# Nanobody variants against a DUF7540 domain-containing protein

The target was a DUF7540 domain-containing protein: MAKTIYRREKLEQELGHVGAQNFMSRQVERAVNSPRCSKVCRVWHRDGDKRVLDEVIISGQANYQL

The starting nanobody, numbered sequentially rather than by an antibody scheme: EVQLVESGGGVVQPGGSLRLSCAASGFISDNVDDYWYRQAAGIERELIASILRSGRTDYADSVKGRFTISRDNSENTMYLQMNSLRAEDTGLYYCVKDILTPLSPGRSVSDMHWGQGTLVTVSS

Backbone model:
Amino acid sequence: MAKTIYRREKLEQELGHVGAQNFMSRQVERAVNSPRCSKVCRVWHRDGDKRVLDEVIISGQANYQL
Amino acid sequence: EVQLVESGGGVVQPGGSLRLSCAASGFISDNVDDYWYRQAAGIERELIASILRSGRTDYADSVKGRFTISRDNSENTMYLQMNSLRAEDTGLYYCVKDILTPLSPGRSVSDMHWGQGTLVTVSS
């Protein structure tokens, strides 16, 4: 079972806050549309009235591509 | 852990009806959004129906008026009633549960799980 993990703090180093949030959201969208994805886990916290993704974990078959 | 088992698929003629079921095990929660997706060969999965934990339902335009999603929380089971079936409805139908678990104040986990699918074939 293949597993891919995206973490906000690491992504922010490369993409900034908005870039990291957009990147993780796109990975979730690709995963939910993929027939080989079996699980999507999102860890988030609330900052005021906004949800901020901290971690996205995507699981699928070993040859899974997102 | 969490397991979803779809059932009720089969072969029907155009205009026919089927009722799909999704039975879940391995968790206890009413903090769940439920979905049906379908996939024809060579195409990405299509979201076709949702029933949120609030009870709000929504449908893709392609199935609106013909399909009805419902849920029996006491049996941990979700259903899709499919009426007026057409050839283009042929595909593998997946149930999906998105389970929300609070971790701490202001912090939560959302776990989406897919079943293996049940095949619906609409052919004359």

Every structure and outcome here was predicted by a computer model, not measured in the lab.

Mutant 1. Met112Asp was predicted to weaken binding. In the starting design, this methionine in the binder's CDR3 loop rested against the target's Val32 and Val40, and its backbone hydrogen-bonded to that of Val40. With aspartate, the model could not place the binder confidently. A short, charged side chain was probably a poor partner for two hydrophobic valines. The starting sequence remained the working design.

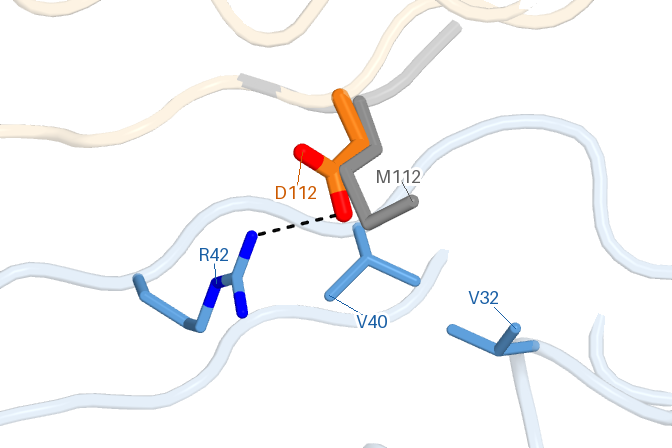
Met112Asp beside target Val32, Val40 and Arg42, with the old side chain gray, the new one orange and target residues blue. Each close-up shows one of several predicted models, with close polar atoms joined by dashes; only those that persist from model to model count as bonds in the text.

Mutant 2. Asp98Glu, also in CDR3, made the nanobody less likely to bind, by the model. Asp98 had formed a salt bridge with the target's Arg42, and no reliable complex emerged for the mutant. Glutamate keeps the negative charge and adds just one carbon, so the result suggests that the reach of this side chain mattered.

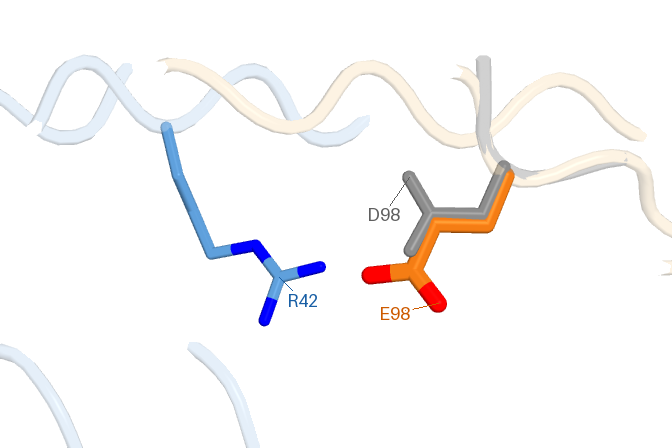
Asp98Glu near target Arg42, with the mutant laid onto the earlier design's pose.

Mutant 3. Val109Asp was predicted to be deleterious. The CDR3 valine had only grazed Cys41, Arg42 and Val43 on a target strand, and the mutant's placement was uncertain. An acid near an arginine can look attractive, but aspartate is costly to shield from water and tends to suit strands poorly. Either could have outweighed the attraction.

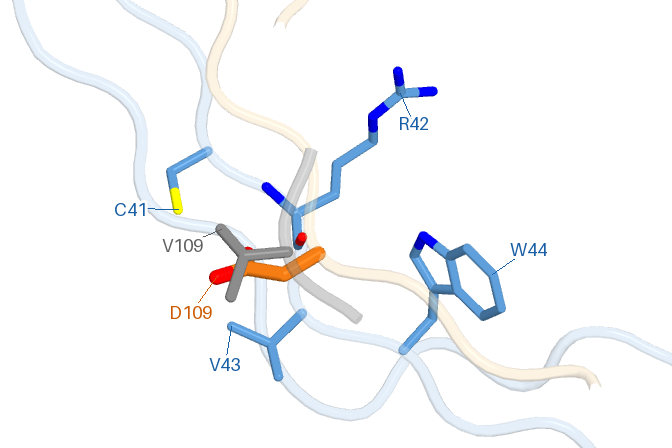
Val109Asp laid onto the earlier design's pose, beside target Cys41, Arg42, Val43 and Trp44.

Mutant 4. His113Trp, at the end of CDR3, was predicted to be neutral. Both rings lay against the target's Lys39, which the binder's Asp111 now touched as well. In the binder's framework, Gln39 and Arg45 lost their packing against target Pro35, and Arg45 lost its backbone hydrogen bond with target Asn33. The larger ring brought no apparent net gain, and the working design kept histidine.

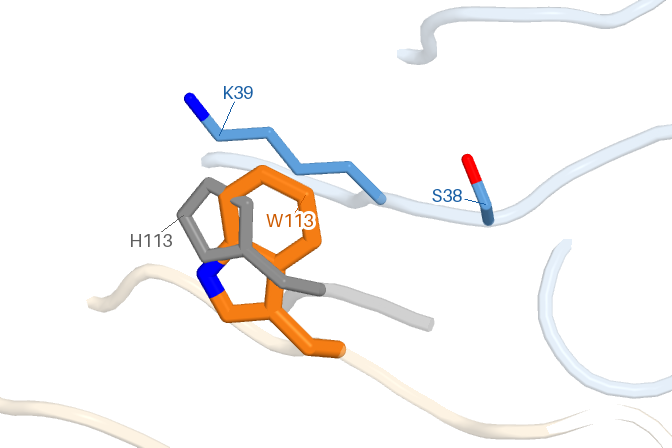
His113Trp with target Ser38 and Lys39.

Mutant 5. With Met112Gly, the model judged the nanobody less likely to bind. Glycine removed the side chain that had covered the target's Val32 and Val40, and no dependable arrangement of the two proteins was found. Since glycine adds no charge, the earlier aspartate result was probably about more than charge. Lost hydrophobic packing would explain both, and glycine may also have loosened the backbone.

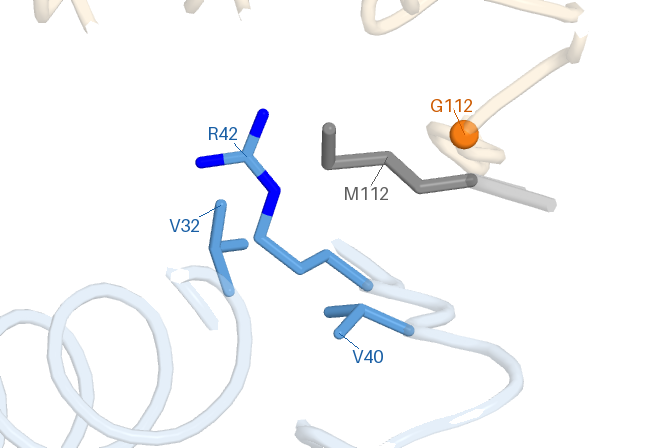
Met112Gly with target Val32, Val40 and Arg42.

Mutant 6. Asp111Pro was predicted to weaken binding. Asp111 had leaned on the target's Cys41, between two CDR3 residues whose backbones paired with target Arg42 and Val40. The mutant's structure was too uncertain to read contacts from. Proline restricts backbone angles, so it plausibly disturbed the extended shape that let its neighbors line up with the target strand.

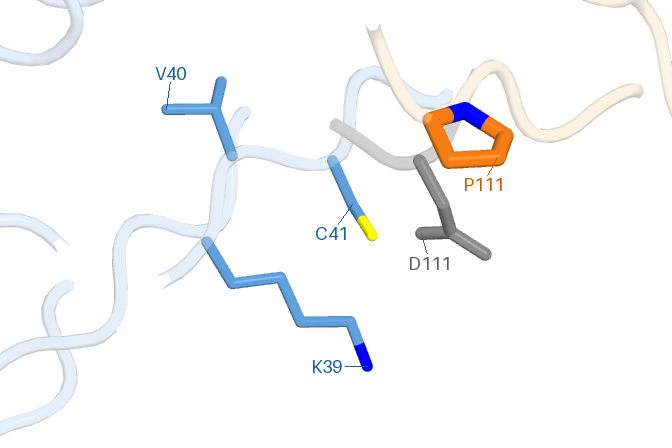
Asp111Pro with target Lys39, Val40 and Cys41.

Mutant 7. The prediction for Ser108Glu was deleterious. This CDR3 serine had sat against the target's Trp44 and shared a backbone hydrogen bond with it. The model offered no trustworthy complex with glutamate, leaving the cause open, although a negative charge may have been unwelcome beside the largely nonpolar tryptophan ring.

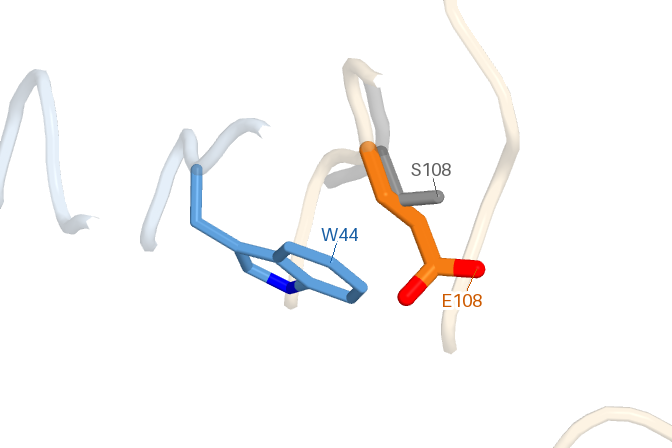
Ser108Glu with target Trp44.

Mutant 8. Ser110Lys was predicted to strengthen binding. The CDR3 serine had packed against the target's Arg42 and hydrogen-bonded to it through both backbone and side chain. Lysine kept the packing, made its hydrogen bonds through the backbone alone, and also reached target Trp44. Next door, the binder's Val109 settled against target Val43. A lysine beside an arginine might seem unpromising, but its long carbon chain can lie along an aromatic ring, which may have helped here. This mutant became the working design.

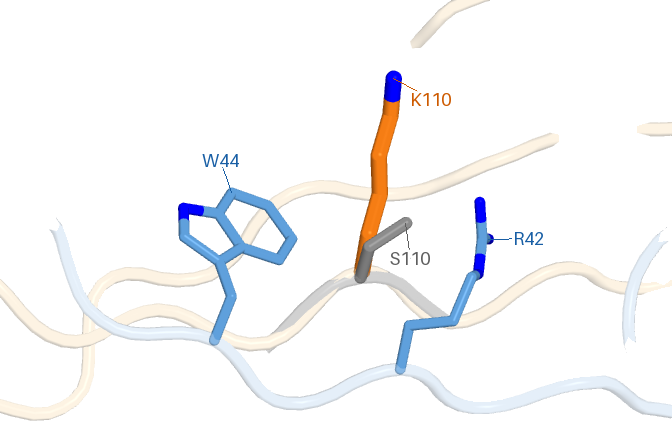
Ser110Lys with target Arg42 and Trp44.

Mutant 9. Met112Glu left the nanobody far less likely to bind, by the model. In the working design, Met112 had both side-chain packing and a backbone hydrogen bond with the target's Val40, whereas the mutant could not be positioned reliably. Glutamate is closer to methionine in length than aspartate is, but length apparently could not stand in for hydrophobic character.

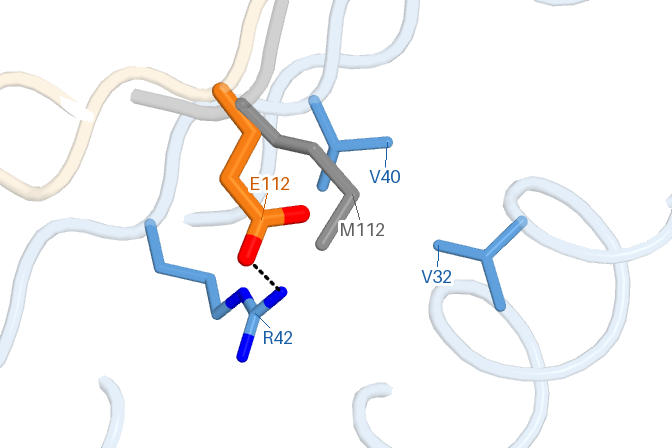
Met112Glu with target Val32, Val40 and Arg42.

Mutant 10. Val109Tyr was predicted to be strongly deleterious. Valine had been resting on the target's Val43, and with tyrosine the model settled on no convincing complex. The large ring may have crowded a spot where the two backbones needed to run close together.

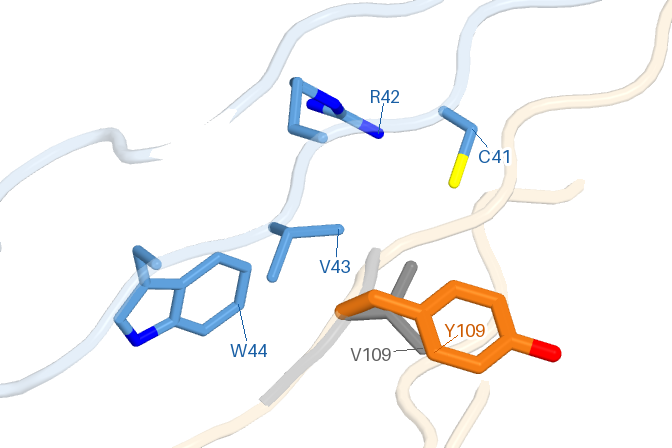
Val109Tyr with target Cys41, Arg42, Val43 and Trp44.

Mutant 11. Asp111Thr made the nanobody more likely to bind, by the model. In the working design, aspartate had only skimmed the target's Val40, Cys41 and Arg42, while threonine packed against Lys39 and Cys41. Threonine is branched near the backbone and favors strands, so it probably suited this extended stretch. The gain came even though binder Met112 lost its packing on target Val40 and binder Lys110 sat close to the like charge of target Arg42. Thr111 was carried forward with Lys110.

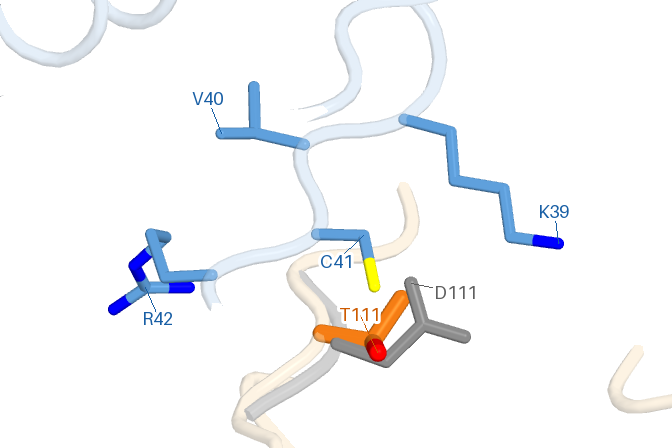
Asp111Thr with target Lys39, Val40, Cys41 and Arg42.

Mutant 12. Val109Ser was predicted to be beneficial. Serine touched the target's Val43 as valine had, and the binder's Arg107 lost contact with target His45, so the contacts did not explain the gain. Set beside the aspartate and tyrosine results, it suggests that this position preferred a small, uncharged side chain. Ser109 joined Lys110 and Thr111 in the working design.

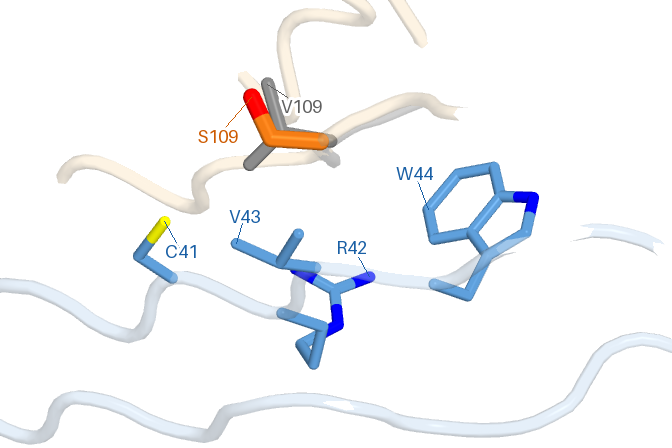
Val109Ser with target Cys41, Arg42, Val43 and Trp44.

Mutant 13. Lys110Trp was predicted to weaken binding. Tryptophan preserved the backbone hydrogen bonds to the target's Arg42 and the packing against its Trp44. Elsewhere, binder Arg107 regained target His45, but binder Leu100 came away from Trp44. The bulky ring may have met Trp44 at the leucine's expense, and it also removed a positive charge.

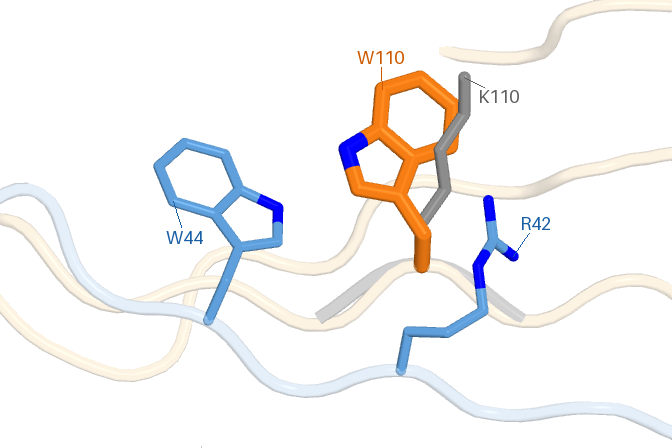
Lys110Trp with target Arg42 and Trp44.

Mutant 14. By the model, Met112Lys made binding much less likely. Methionine had been touching the target's Val32 while pairing its backbone with Val40, and the lysine mutant yielded no credible complex. Lysine is similarly long and flexible, but its charged tip was presumably hard to accommodate near the valines. Charges of both signs had now fared poorly here.

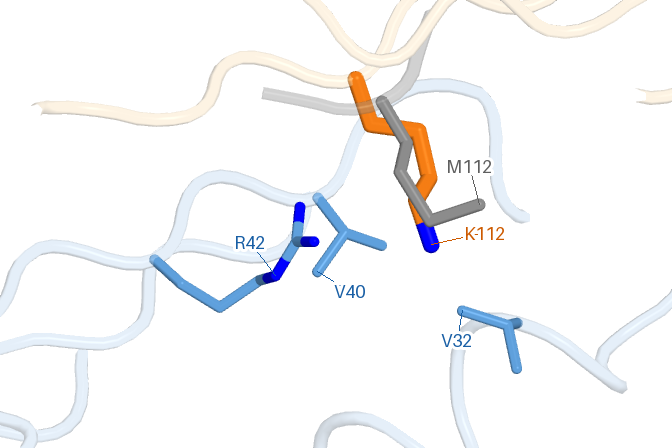
Met112Lys laid onto the earlier design's pose, beside target Val32, Val40 and Arg42.

Mutant 15. Met112Trp was predicted to weaken binding sharply. Tryptophan kept both the contact with the target's Val32 and the backbone bond with Val40, but the framework contacts shifted. Binder Trp114 lost its hold on Val32 and gained a hydrogen bond to the backbone of target Cys37, while binder Arg45 lost its own bond to that residue. Hydrophobicity alone seemed insufficient, perhaps because the rigid ring crowded its neighbors.

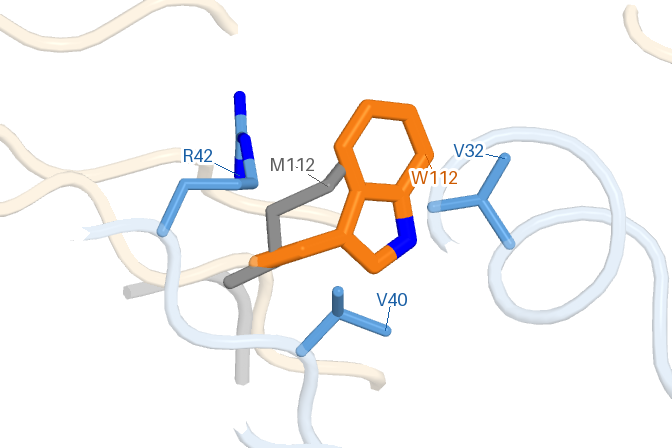
Met112Trp with target Val32, Val40 and Arg42.

Mutant 16. Lys110Ser, a return to the starting residue, was predicted to be highly deleterious. Serine still paired with the backbone of the target's Arg42 and touched Trp44, and a side-chain hydrogen bond to Arg42 replaced one made by the backbone. Such similar contacts did not account for so large a drop. The reversal did show that lysine still mattered to the prediction with Ser109 and Thr111 in place.

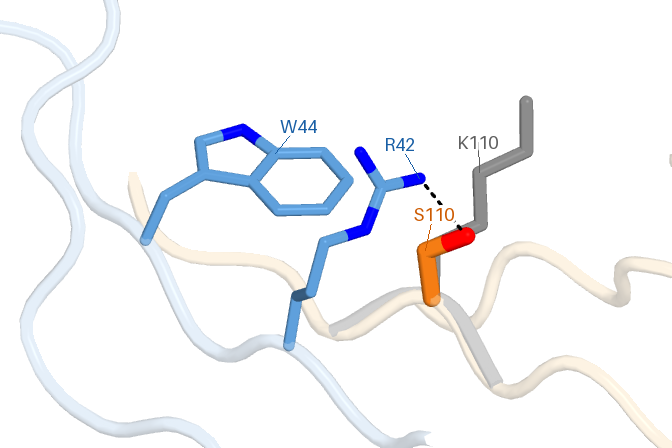
Lys110Ser with target Arg42 and Trp44.

Mutant 17. With Lys110Tyr, the nanobody was less likely to bind, according to the model. Tyrosine retained lysine's contacts with the target's Arg42 and Trp44 and added a hydrogen bond to its Arg51, while binder Arg107 met target His45 again. However, the binder's Leu100 and Ser108 lost their packing on Trp44, and its Ser109 left target Val43. The new bond apparently did not repay those losses.

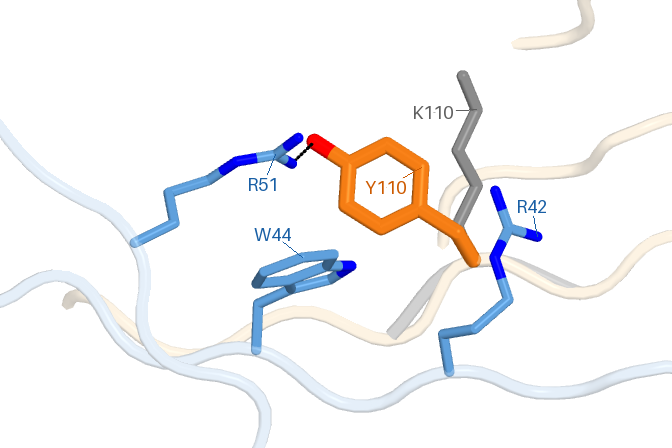
Lys110Tyr with target Arg42, Trp44 and Arg51.

Mutant 18. Ser108Trp came out neutral in the prediction. Like serine, tryptophan lay against the target's Trp44 and paired with its backbone. Binder Leu103 gained a contact with target Val43 as Ser109 lost one, and the backbone bond between binder Gly106 and target Arg46 disappeared. These shifts may have roughly canceled out, and the working design kept serine. With so large a residue tolerated, size alone was unlikely to explain the earlier glutamate result.

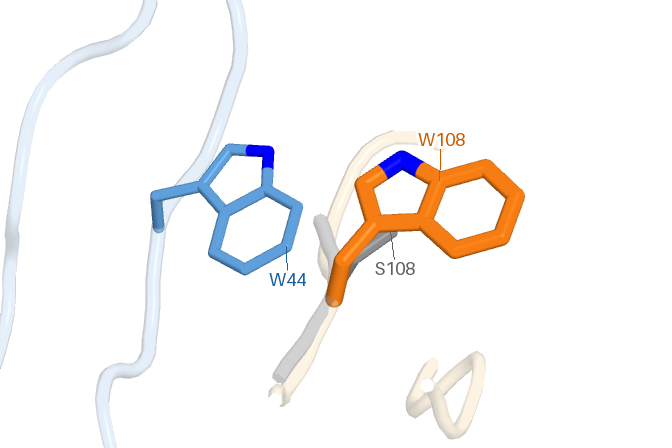
Ser108Trp with target Trp44.

Mutant 19. Lys110Phe was predicted to be deleterious. Phenylalanine held the same contacts with the target's Arg42 and Trp44 as tyrosine, without the bond to Arg51. Again binder Arg107 gained target His45, while Leu100 and Ser108 stopped packing against target Trp44 and Ser109 against target Val43. All three aromatic replacements had parted Leu100 from Trp44, suggesting that a ring here interfered with nearby packing.

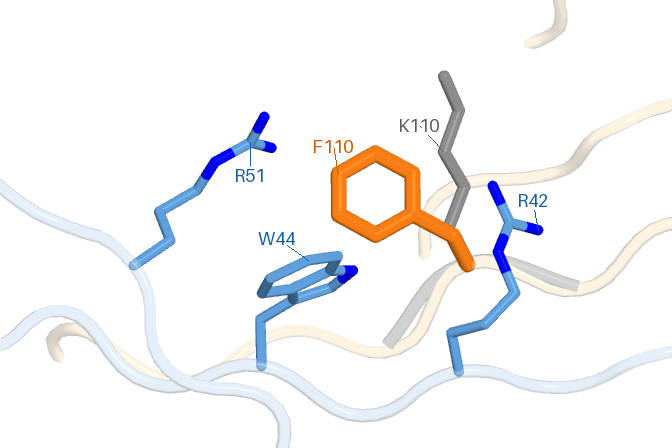
Lys110Phe with target Arg42, Trp44 and Arg51.

The best design overall was mutant 12, which combined Val109Ser, Ser110Lys and Asp111Thr. By the model, it was far more likely to bind than the starting nanobody, and its interface was predicted with moderate confidence.

Its sequence was: EVQLVESGGGVVQPGGSLRLSCAASGFISDNVDDYWYRQAAGIERELIASILRSGRTDYADSVKGRFTISRDNSENTMYLQMNSLRAEDTGLYYCVKDILTPLSPGRSSKTMHWGQGTLVTVSS

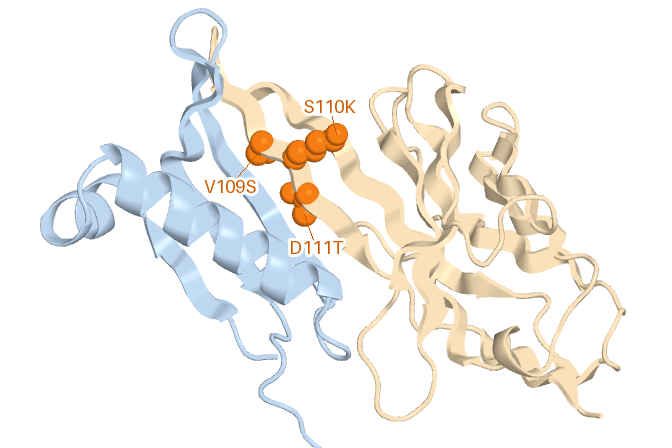
The whole final complex, with the target pale blue, the binder pale orange and the side chains that differ from the start as orange spheres.

Against this target, the predictions favored a CDR3 that ran alongside the target's strand, with backbone hydrogen bonds joining binder Gly106, Ser108, Lys110 and Met112 to target Arg46, Trp44, Arg42 and Val40, respectively. Framework Trp114 extended that pairing to target Ser38 and packed against Val32 and the stretch from Cys37 to Val40. Binder Arg45 held the target backbone at Asn33, Ser34 and Cys37. Salt bridges linked binder Asp98 to target Arg42 and binder Glu1 to target Lys39, while binder Leu100 lay against target Trp44.

Among the side chains tried, the model preferred a short acid at binder position 98, a small uncharged serine at 109, a long, positively charged lysine at 110, a strand-friendly threonine at 111 and a flexible, hydrophobic methionine at 112. Positions 108 and 113 accepted tryptophan without benefit. The predictions argued against acids at 108 or 109, aromatic rings at 109 or 110, serine at 110, proline at 111, and charge, glycine or tryptophan at 112. Overall, they appeared to favor side chains that fitted along the paired backbones while leaving room for their neighbors.